Scientist: The target is UPF0342 protein AXF21_01340: MNVYDTAHNLANAIKESQEYKDYAALKEKIDANPELSGMMKDFESKQLDLQTRQMVGEEVTEDAQKTVQELYAIVMKDPSAAAYLQAQMRFSIMMNDVYKILGDAMGIGNPQ

The starting antibody Fv is: VH: EVTLKESGPALVKPTQTLTLTCTFSGFSLDTPGGGVGWIRQPPGKALEWLANILSNDLKFYNPSLKNRLTISKDTSKNQVVLTMTNMDPVDTATYYCARVNPIALLVWGQGTMVTVSS VL: DIQMTQSPSSLSASVGDRVTITCLASEDIDNKLAWYQQKPGKAPKLLIYATDKLLSGVPSRFSGSGSGTDYTLTISSLQPEDFATYYCQQMINWIATFGGGTKVEIK

Modelled complex:
Amino acid sequence: MNVYDTAHNLANAIKESQEYKDYAALKEKIDANPELSGMMKDFESKQLDLQTRQMVGEEVTEDAQKTVQELYAIVMKDPSAAAYLQAQMRFSIMMNDVYKILGDAMGIGNPQ
Amino acid sequence: EVTLKESGPALVKPTQTLTLTCTFSGFSLDTPGGGVGWIRQPPGKALEWLANILSNDLKFYNPSLKNRLTISKDTSKNQVVLTMTNMDPVDTATYYCARVNPIALLVWGQGTMVTVSS
Amino acid sequence: DIQMTQSPSSLSASVGDRVTITCLASEDIDNKLAWYQQKPGKAPKLLIYATDKLLSGVPSRFSGSGSGTDYTLTISSLQPEDFATYYCQQMINWIATFGGGTKVEIK
Repeated sequence: MNVYDTAHNLANAIKESQEYKDYAALKEKIDANPELSGMMKDFESKQLDLQTRQMVGEEVTEDAQKTVQELYAIVMKDPSAAAYLQAQMRFSIMMNDVYKILGDAMGIGNPQ
Repeated sequence: EVTLKESGPALVKPTQTLTLTCTFSGFSLDTPGGGVGWIRQPPGKALEWLANILSNDLKFYNPSLKNRLTISKDTSKNQVVLTMTNMDPVDTATYYCARVNPIALLVWGQGTMVTVSS
Repeated sequence: DIQMTQSPSSLSASVGDRVTITCLASEDIDNKLAWYQQKPGKAPKLLIYATDKLLSGVPSRFSGSGSGTDYTLTISSLQPEDFATYYCQQMINWIATFGGGTKVEIK
């Protein structure tokens, strides 16, 4: 059994998964629409900014939280954006499971 | 208030294994989207990132050191533990732990100096 | 492995000077760039994240800019408390790389 051949087989299995296919197709659709891509990036940036400030212990204003919620609501009105966010979550969950399987198997990522 | 504190031996002999503990307060590793990382700095030299452990137990290691590093957490104790094997005098450094998110090392501990010498 | 080339490695400046520090990434880091200030004997302190986002309490004379592979920290009017070592840092896929540091000294 060749490690590199097996790694390629895993990569192919990921690419053939419904989770990846849905995510990749919707990402292409979002990226092909400059207005929607820009709105999505703005939402993601503001969400990360809010999270980061909370994690450093800054007080986050209700106005900042409201701004993120309002932008999320605007983005979610577009069916492709809503589907993309759901597909991103499903693909992320699958990839987290794959990384955990690899880490557990070798003791590199999760010592017991 | 978010705080982190490193603890461990100040002196380690060559070939020994270093075990460092980060004890933190003001947050929990149950919070998604983040984790705790380790960074070192040899005297007078640049910062070098070592490892991150996330709330979902995903672990990431500096590729040049990954065979020597193990990171783990005990969420109930608010602790993260770093183990580094086969210590050498070049590993003499101040070791920091920090709260991490997808972009940065947000809040740092004060650091603990580890000297590797015969 | 993404490398960060930070320049200059050191500089001398007077109070009131404009100071510019650059970081060049070996590949596109999608604006996932942070800047740290470190004073002797102290842990690094995060100043800026996501290229241009200042933390609360960071003076407005600090600013960050850039995109792709090229990033800049600017101090518009250097103050006595700004003499320190500055580091850039990228983190793609939870793997971080720091620049070599820039020591800002009194002229």

How does it sit?

Colleague: The structures and the effects of every swap are computed, not measured. H: and L: mark the binder's heavy and light chains, each numbered sequentially; unprefixed residues are the target's. CDR-H3 and the CDR-L2 region meet the helix carrying L48, T52, M55 and V56, while CDR-H2 reaches a second patch around N96, Y99 and K100.

Scientist: H:L58 rests on N96 and Y99, H:P102 on L48, and H:L106 on M55 and V56. Does the mutant H:L58->G, H:P102->Y, H:L106->E gain or lose affinity?

Colleague: It loses much of its predicted affinity and has no reliable pose. Charge against a hydrophobic patch, crowding by tyrosine and packing lost with glycine could each contribute.

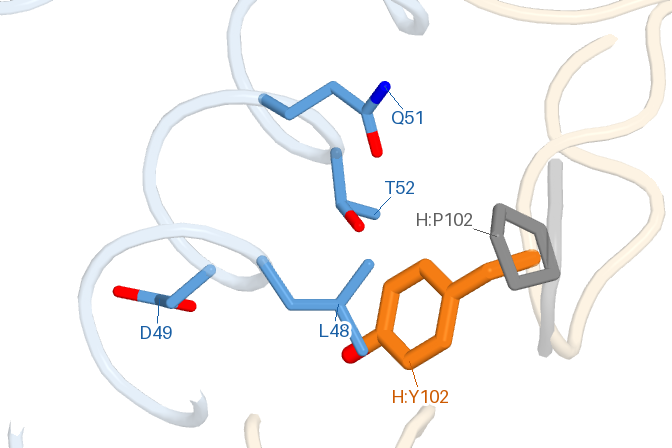
H:P102->Y overlaid on the earlier pose near L48, D49, Q51 and T52, with the old side chain gray, the new orange and target residues blue. Each close-up shows one of several predicted models, with close polar atoms joined by dashes; the description keeps to bonds found in a majority of the models.

Scientist: H:K59 lies against G109, L:L54's backbone hydrogen-bonds to R53, and L:L55 touches V56. Should I prioritize H:K59->Q, L:L54->E and L:L55->Y?

Colleague: No, predicted binding falls sharply, and the placement is uncertain. Tyrosine may be too bulky beside V56, though nothing isolates that swap.

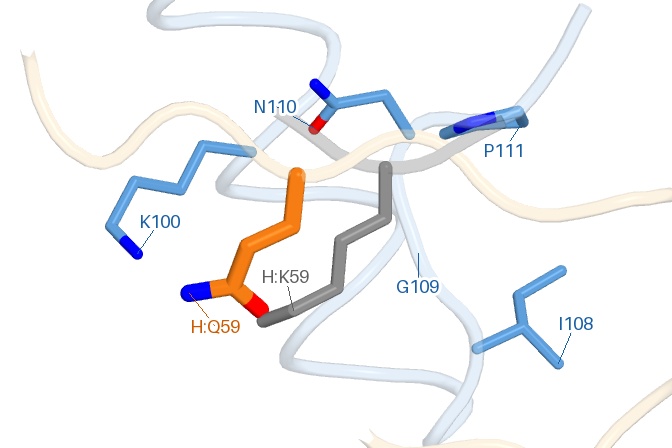
H:K59->Q with K100, I108, G109 and N110.

Scientist: H:R99 contacts M55 and hydrogen-bonds to its backbone. True or false: H:R99->N, with L:L54->E and L:L55->M beside R53 and V56, strengthens binding.

Colleague: False; predicted binding is essentially unchanged. H:N99 keeps both M55 interactions and L:M55 still covers V56, although L:E54 lets go of R53. Flexible, nonpolar methionine seems a reasonable substitute for leucine.

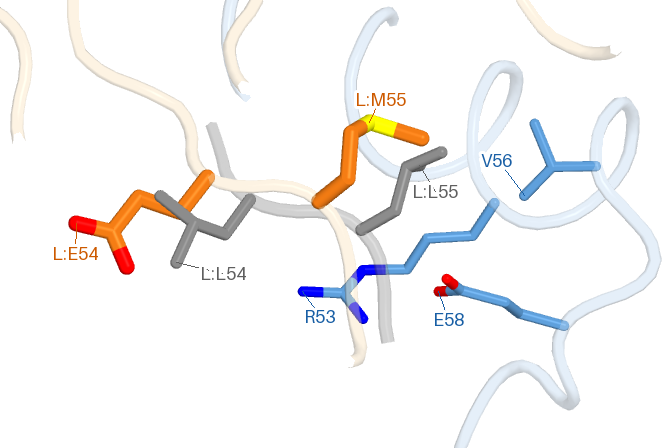
L:L55->M and L:L54->E with R53, V56 and E58.

Scientist: Does affinity rise or fall with H:R99->T and H:I103->V, which change the residues against M55 and L48?

Colleague: It is predicted to fall steeply, with no dependable pose. Both side chains shorten, so they may reach the helix less well.

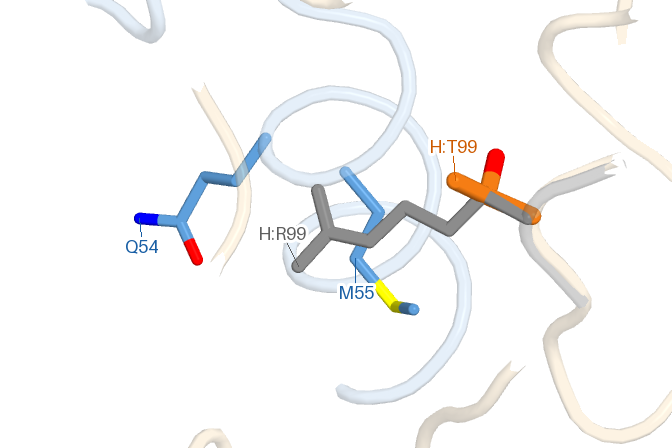
H:R99->T overlaid on the earlier pose near Q54 and M55.

Scientist: H:G33 only grazes Q51 and M55. Is H:G33->R worth prioritizing alongside H:R99->T at the M55 contact?

Colleague: Not particularly; predicted binding is about level, so the start remains the running best. H:T99 hardly reaches M55, but H:F27 now meets it, and the backbones of H:P32 and H:R33 hydrogen-bond to Q51. These contacts may compensate, or valine may have been the previous mutant's main problem.

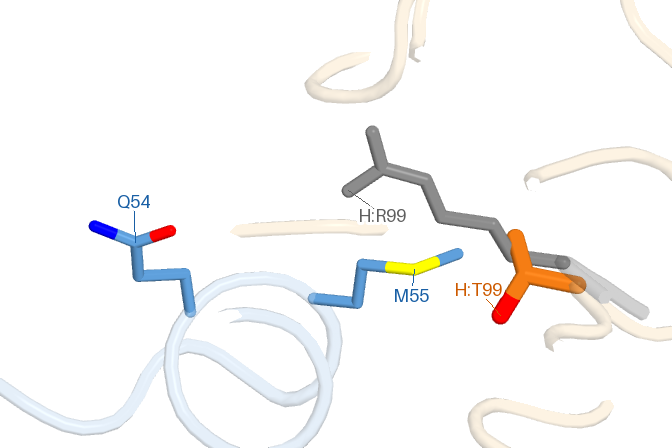
H:R99->T with Q54 and M55.

Scientist: L:L55 touches V56, and L:S56 hydrogen-bonds to E58 through backbone and side chain. True or false: L:L55->E with L:S56->K improves binding.

Colleague: False; modelled binding is far weaker, with no settled pose. Lysine might seem to suit E58, but it removes serine's hydroxyl, and burying glutamate against V56 is probably costly.

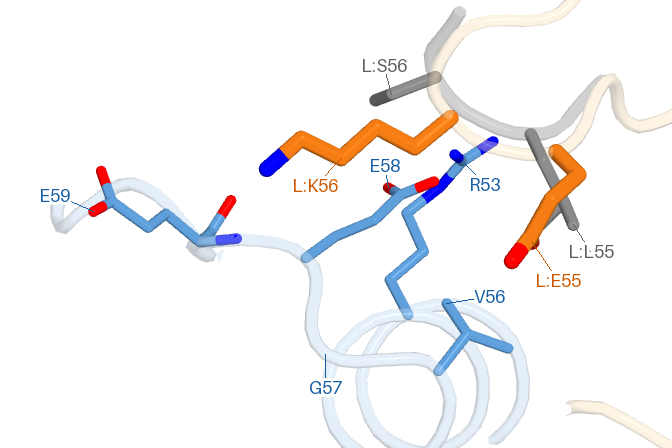
L:S56->K and L:L55->E overlaid on the earlier pose near R53, V56 and E58.

Scientist: H:V107 and L:L55 both press against V56. Is H:V107->A with L:L55->D a gain or a loss?

Colleague: A large predicted loss, again without a trustworthy pose. One nonpolar partner shrinks and the other becomes charged, which suggests V56 needs hydrophobic cover.

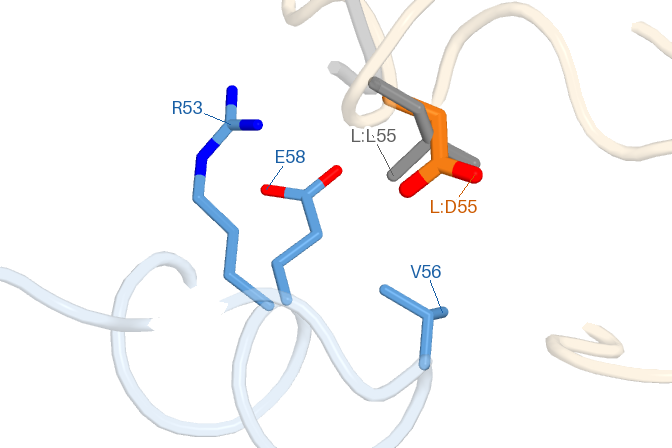
L:L55->D overlaid on the earlier pose near R53, V56 and E58.

Scientist: H:F60 and L:K32 make no consistent contact, while L:K53 brushes S45, D49 and R53. Should I prioritize H:F60->H, L:K32->T and L:K53->R?

Colleague: No, predicted binding falls. L:R53 hydrogen-bonds to S45 and forms a salt bridge with D49, and H:N56 bonds to N96, while L:Y49 loses its bond to D49's backbone. These mostly added contacts don't explain the decline.

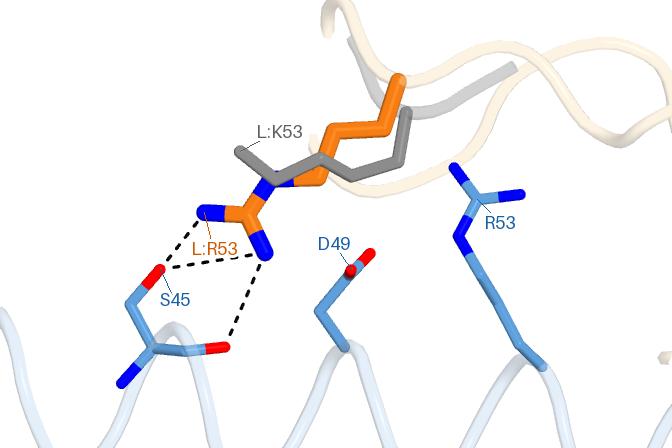
L:K53->R with S45, D49 and R53.

Scientist: H:L58 still rests on N96 and Y99, and H:P102 on L48. True or false: H:L58->E with H:P102->A strengthens binding.

Colleague: True, predicted binding improves, and this becomes the running best. H:E58 lies against Y99 and hydrogen-bonds to it, H:N56 does likewise with N96, and H:A102 leaves L48. Glutamate may suit tyrosine by offering both a carbon stem and an acceptor, though removing proline could also relax CDR-H3.

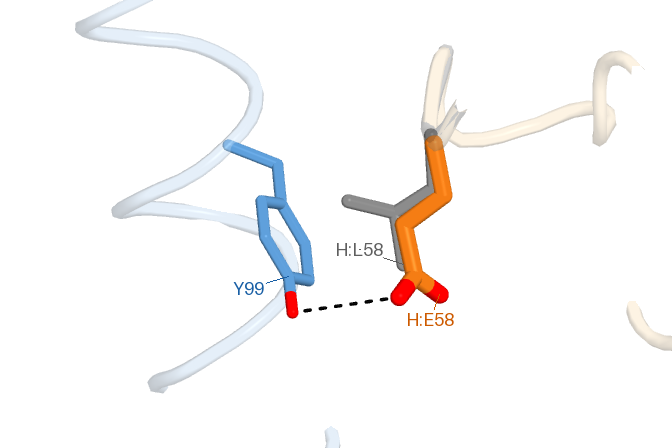
H:L58->E near Y99, with the old binder overlaid on the new pose.

Scientist: H:L106 covers M55 and V56; framework residue L:Y49 touches T52 and hydrogen-bonds to D49 and R53. Does H:L106->K with L:Y49->L gain or lose affinity?

Colleague: It loses heavily in the prediction, and no clear pose emerges. Leucine cannot make tyrosine's hydrogen bonds, and lysine, like glutamate earlier, probably fits the hydrophobic patch poorly.

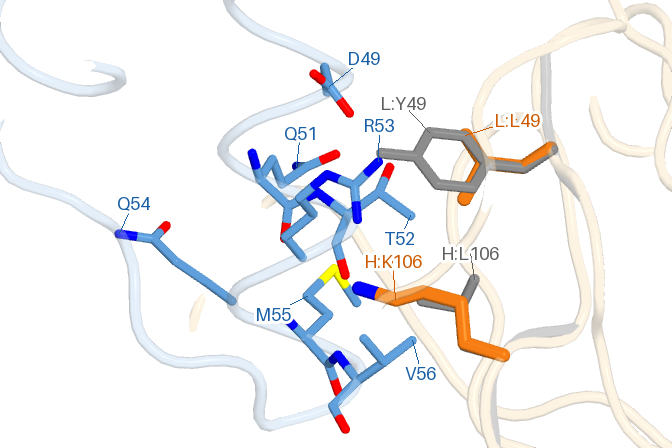
L:Y49->L and H:L106->K overlaid on the earlier pose near D49, T52, R53, M55 and V56.

Scientist: H:K59 now just skims I108 and G109, and L:L33 in CDR-L1 has no stable contact. Does H:K59->H with L:L33->P deserve priority?

Colleague: Yes, predicted binding rises, and both swaps join the running best. H:H59 settles against I108, H:S55's backbone bonds to K100, and H:D57 forms a salt bridge with K100, as it does in the starting design. The ring may give I108 a better packing surface. L:P33 stays off the target but could act indirectly.

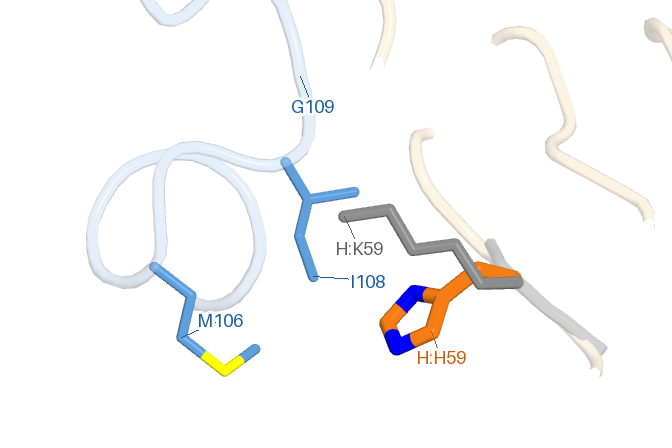
H:K59->H with M106, I108 and G109.

Scientist: H:E58 bonds to Y99, L:K53 grazes D49 and R53, and L:I92 in CDR-L3 lacks a lasting contact. True or false: H:E58->G, L:K53->R and L:I92->W strengthen binding.

Colleague: False; predicted binding is much weaker. L:R53 again engages S45 and D49, and L:W92 finds no partner. H:G58 loses Y99, and H:S55 and H:D57 release K100, so glycine may loosen CDR-H2.

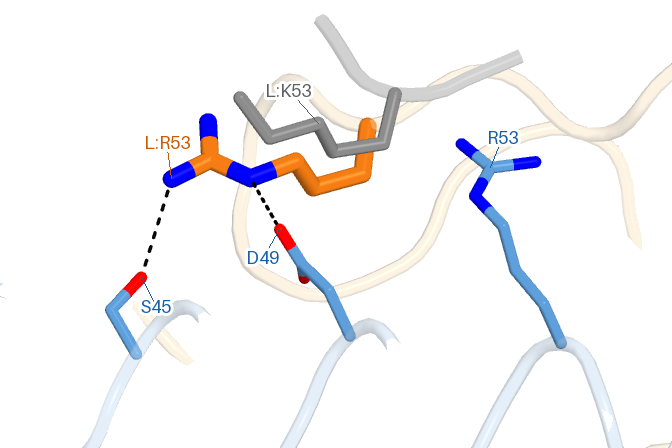
L:K53->R with S45, D49 and R53.

Scientist: H:N56 hydrogen-bonds to N96, and L:Y49 to D49 and R53. Does affinity go up or down with H:N56->F and L:Y49->N?

Colleague: Far down, by prediction, with the pose unresolved. Phenylalanine's ring cannot replace the bond to N96, and asparagine lacks tyrosine's reach; either might matter.

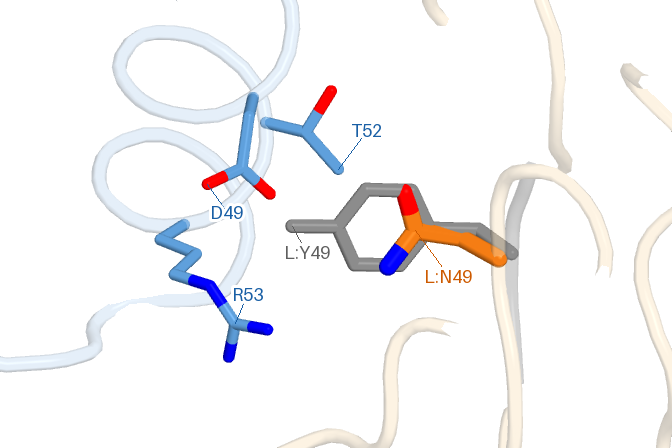
L:Y49->N overlaid on the earlier pose near D49, T52 and R53.

Scientist: H:D57 pairs with K100 but sits near the like charge of D104, and H:I103 touches L48. Should I prioritize H:D57->I with H:I103->S?

Colleague: No, binding is expected to fall. H:I57 meets Y99 and L102, and H:S103 hydrogen-bonds to T52, but the salt bridge disappears, as does packing on I108 by H:H59 and H:S72. Those losses may outweigh any relief from repulsion.

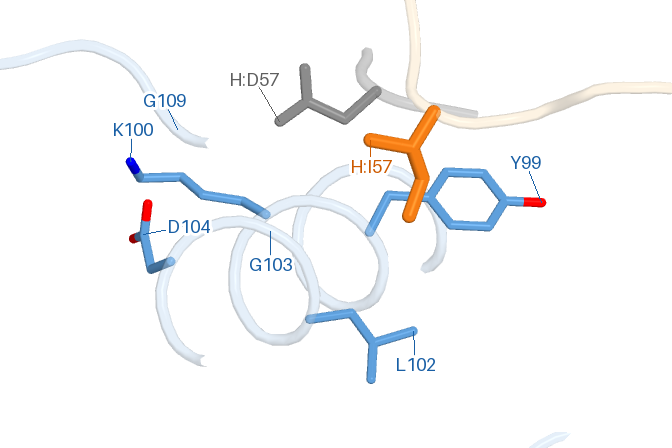
H:D57->I with Y99, K100, L102 and D104.

Scientist: H:F60 and H:A102 have no regular contact, while L:Y49 holds D49, T52 and R53. True or false: H:F60->H, H:A102->S and L:Y49->S improve binding.

Colleague: True, predicted binding improves, and all three are carried forward. H:H60 stays off the target, H:S102 brushes L48, and L:S49 only grazes T52. H:N56 gains packing with Y99, H:D57 with G103 and L:K53 with D49, while hydrogen bonds from H:E58 to Y99 and H:K73 to N110 go. The contacts don't clearly explain the gain, but the tyrosine appears dispensable here.

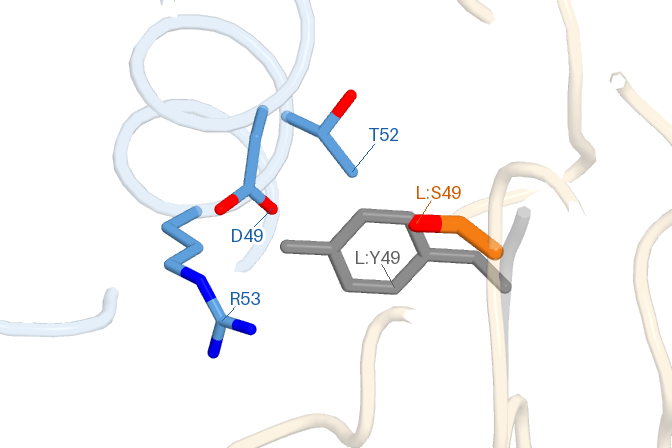
L:Y49->S with D49, T52 and R53.

Scientist: Which design is best overall?

Colleague: That mutant, predicted to bind far better than the start. It carries H:L58->E, H:K59->H, H:F60->H, H:P102->S, L:L33->P and L:Y49->S: VH: EVTLKESGPALVKPTQTLTLTCTFSGFSLDTPGGGVGWIRQPPGKALEWLANILSNDEHHYNPSLKNRLTISKDTSKNQVVLTMTNMDPVDTATYYCARVNSIALLVWGQGTMVTVSS VL: DIQMTQSPSSLSASVGDRVTITCLASEDIDNKPAWYQQKPGKAPKLLISATDKLLSGVPSRFSGSGSGTDYTLTISSLQPEDFATYYCQQMINWIATFGGGTKVEIK

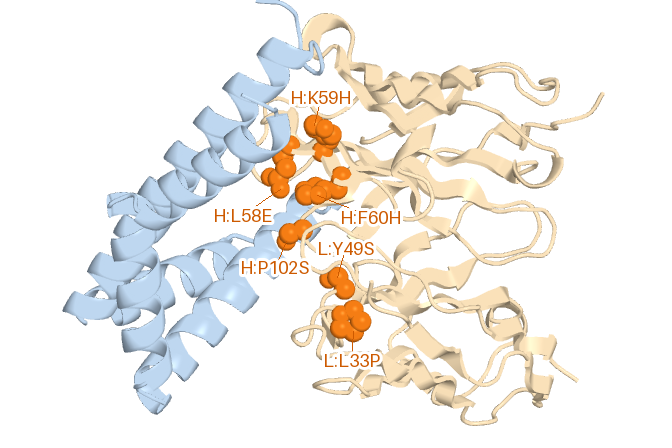
The whole final complex, with the target pale blue, the binder pale orange and side chains that differ from the start as orange spheres.

Scientist: What does this target want from a binder?

Colleague: The swaps come in groups, so individual preferences are inferences. The predictions favor nonpolar side chains at H:106, H:107 and L:55 around M55 and V56, and isoleucine at H:103 against L48. Hydrogen bonds border that patch: H:R99 to M55's backbone, H:N101 to T52 and L:S56 to E58. In CDR-H2 they favor asparagine at H:56 for N96, aspartate at H:57 for K100, glutamate at H:58 against Y99 and histidine at H:59 against I108. Small residues suit H:102, and serine is accommodated at L:49.

They argue against charge at H:106, acids or tyrosine at L:55, glycine at H:58, and aromatic bulk at H:56 or H:102. Both mutants with arginine at L:53 fare worse despite its salt bridge, so an added contact alone is no reason to keep a swap.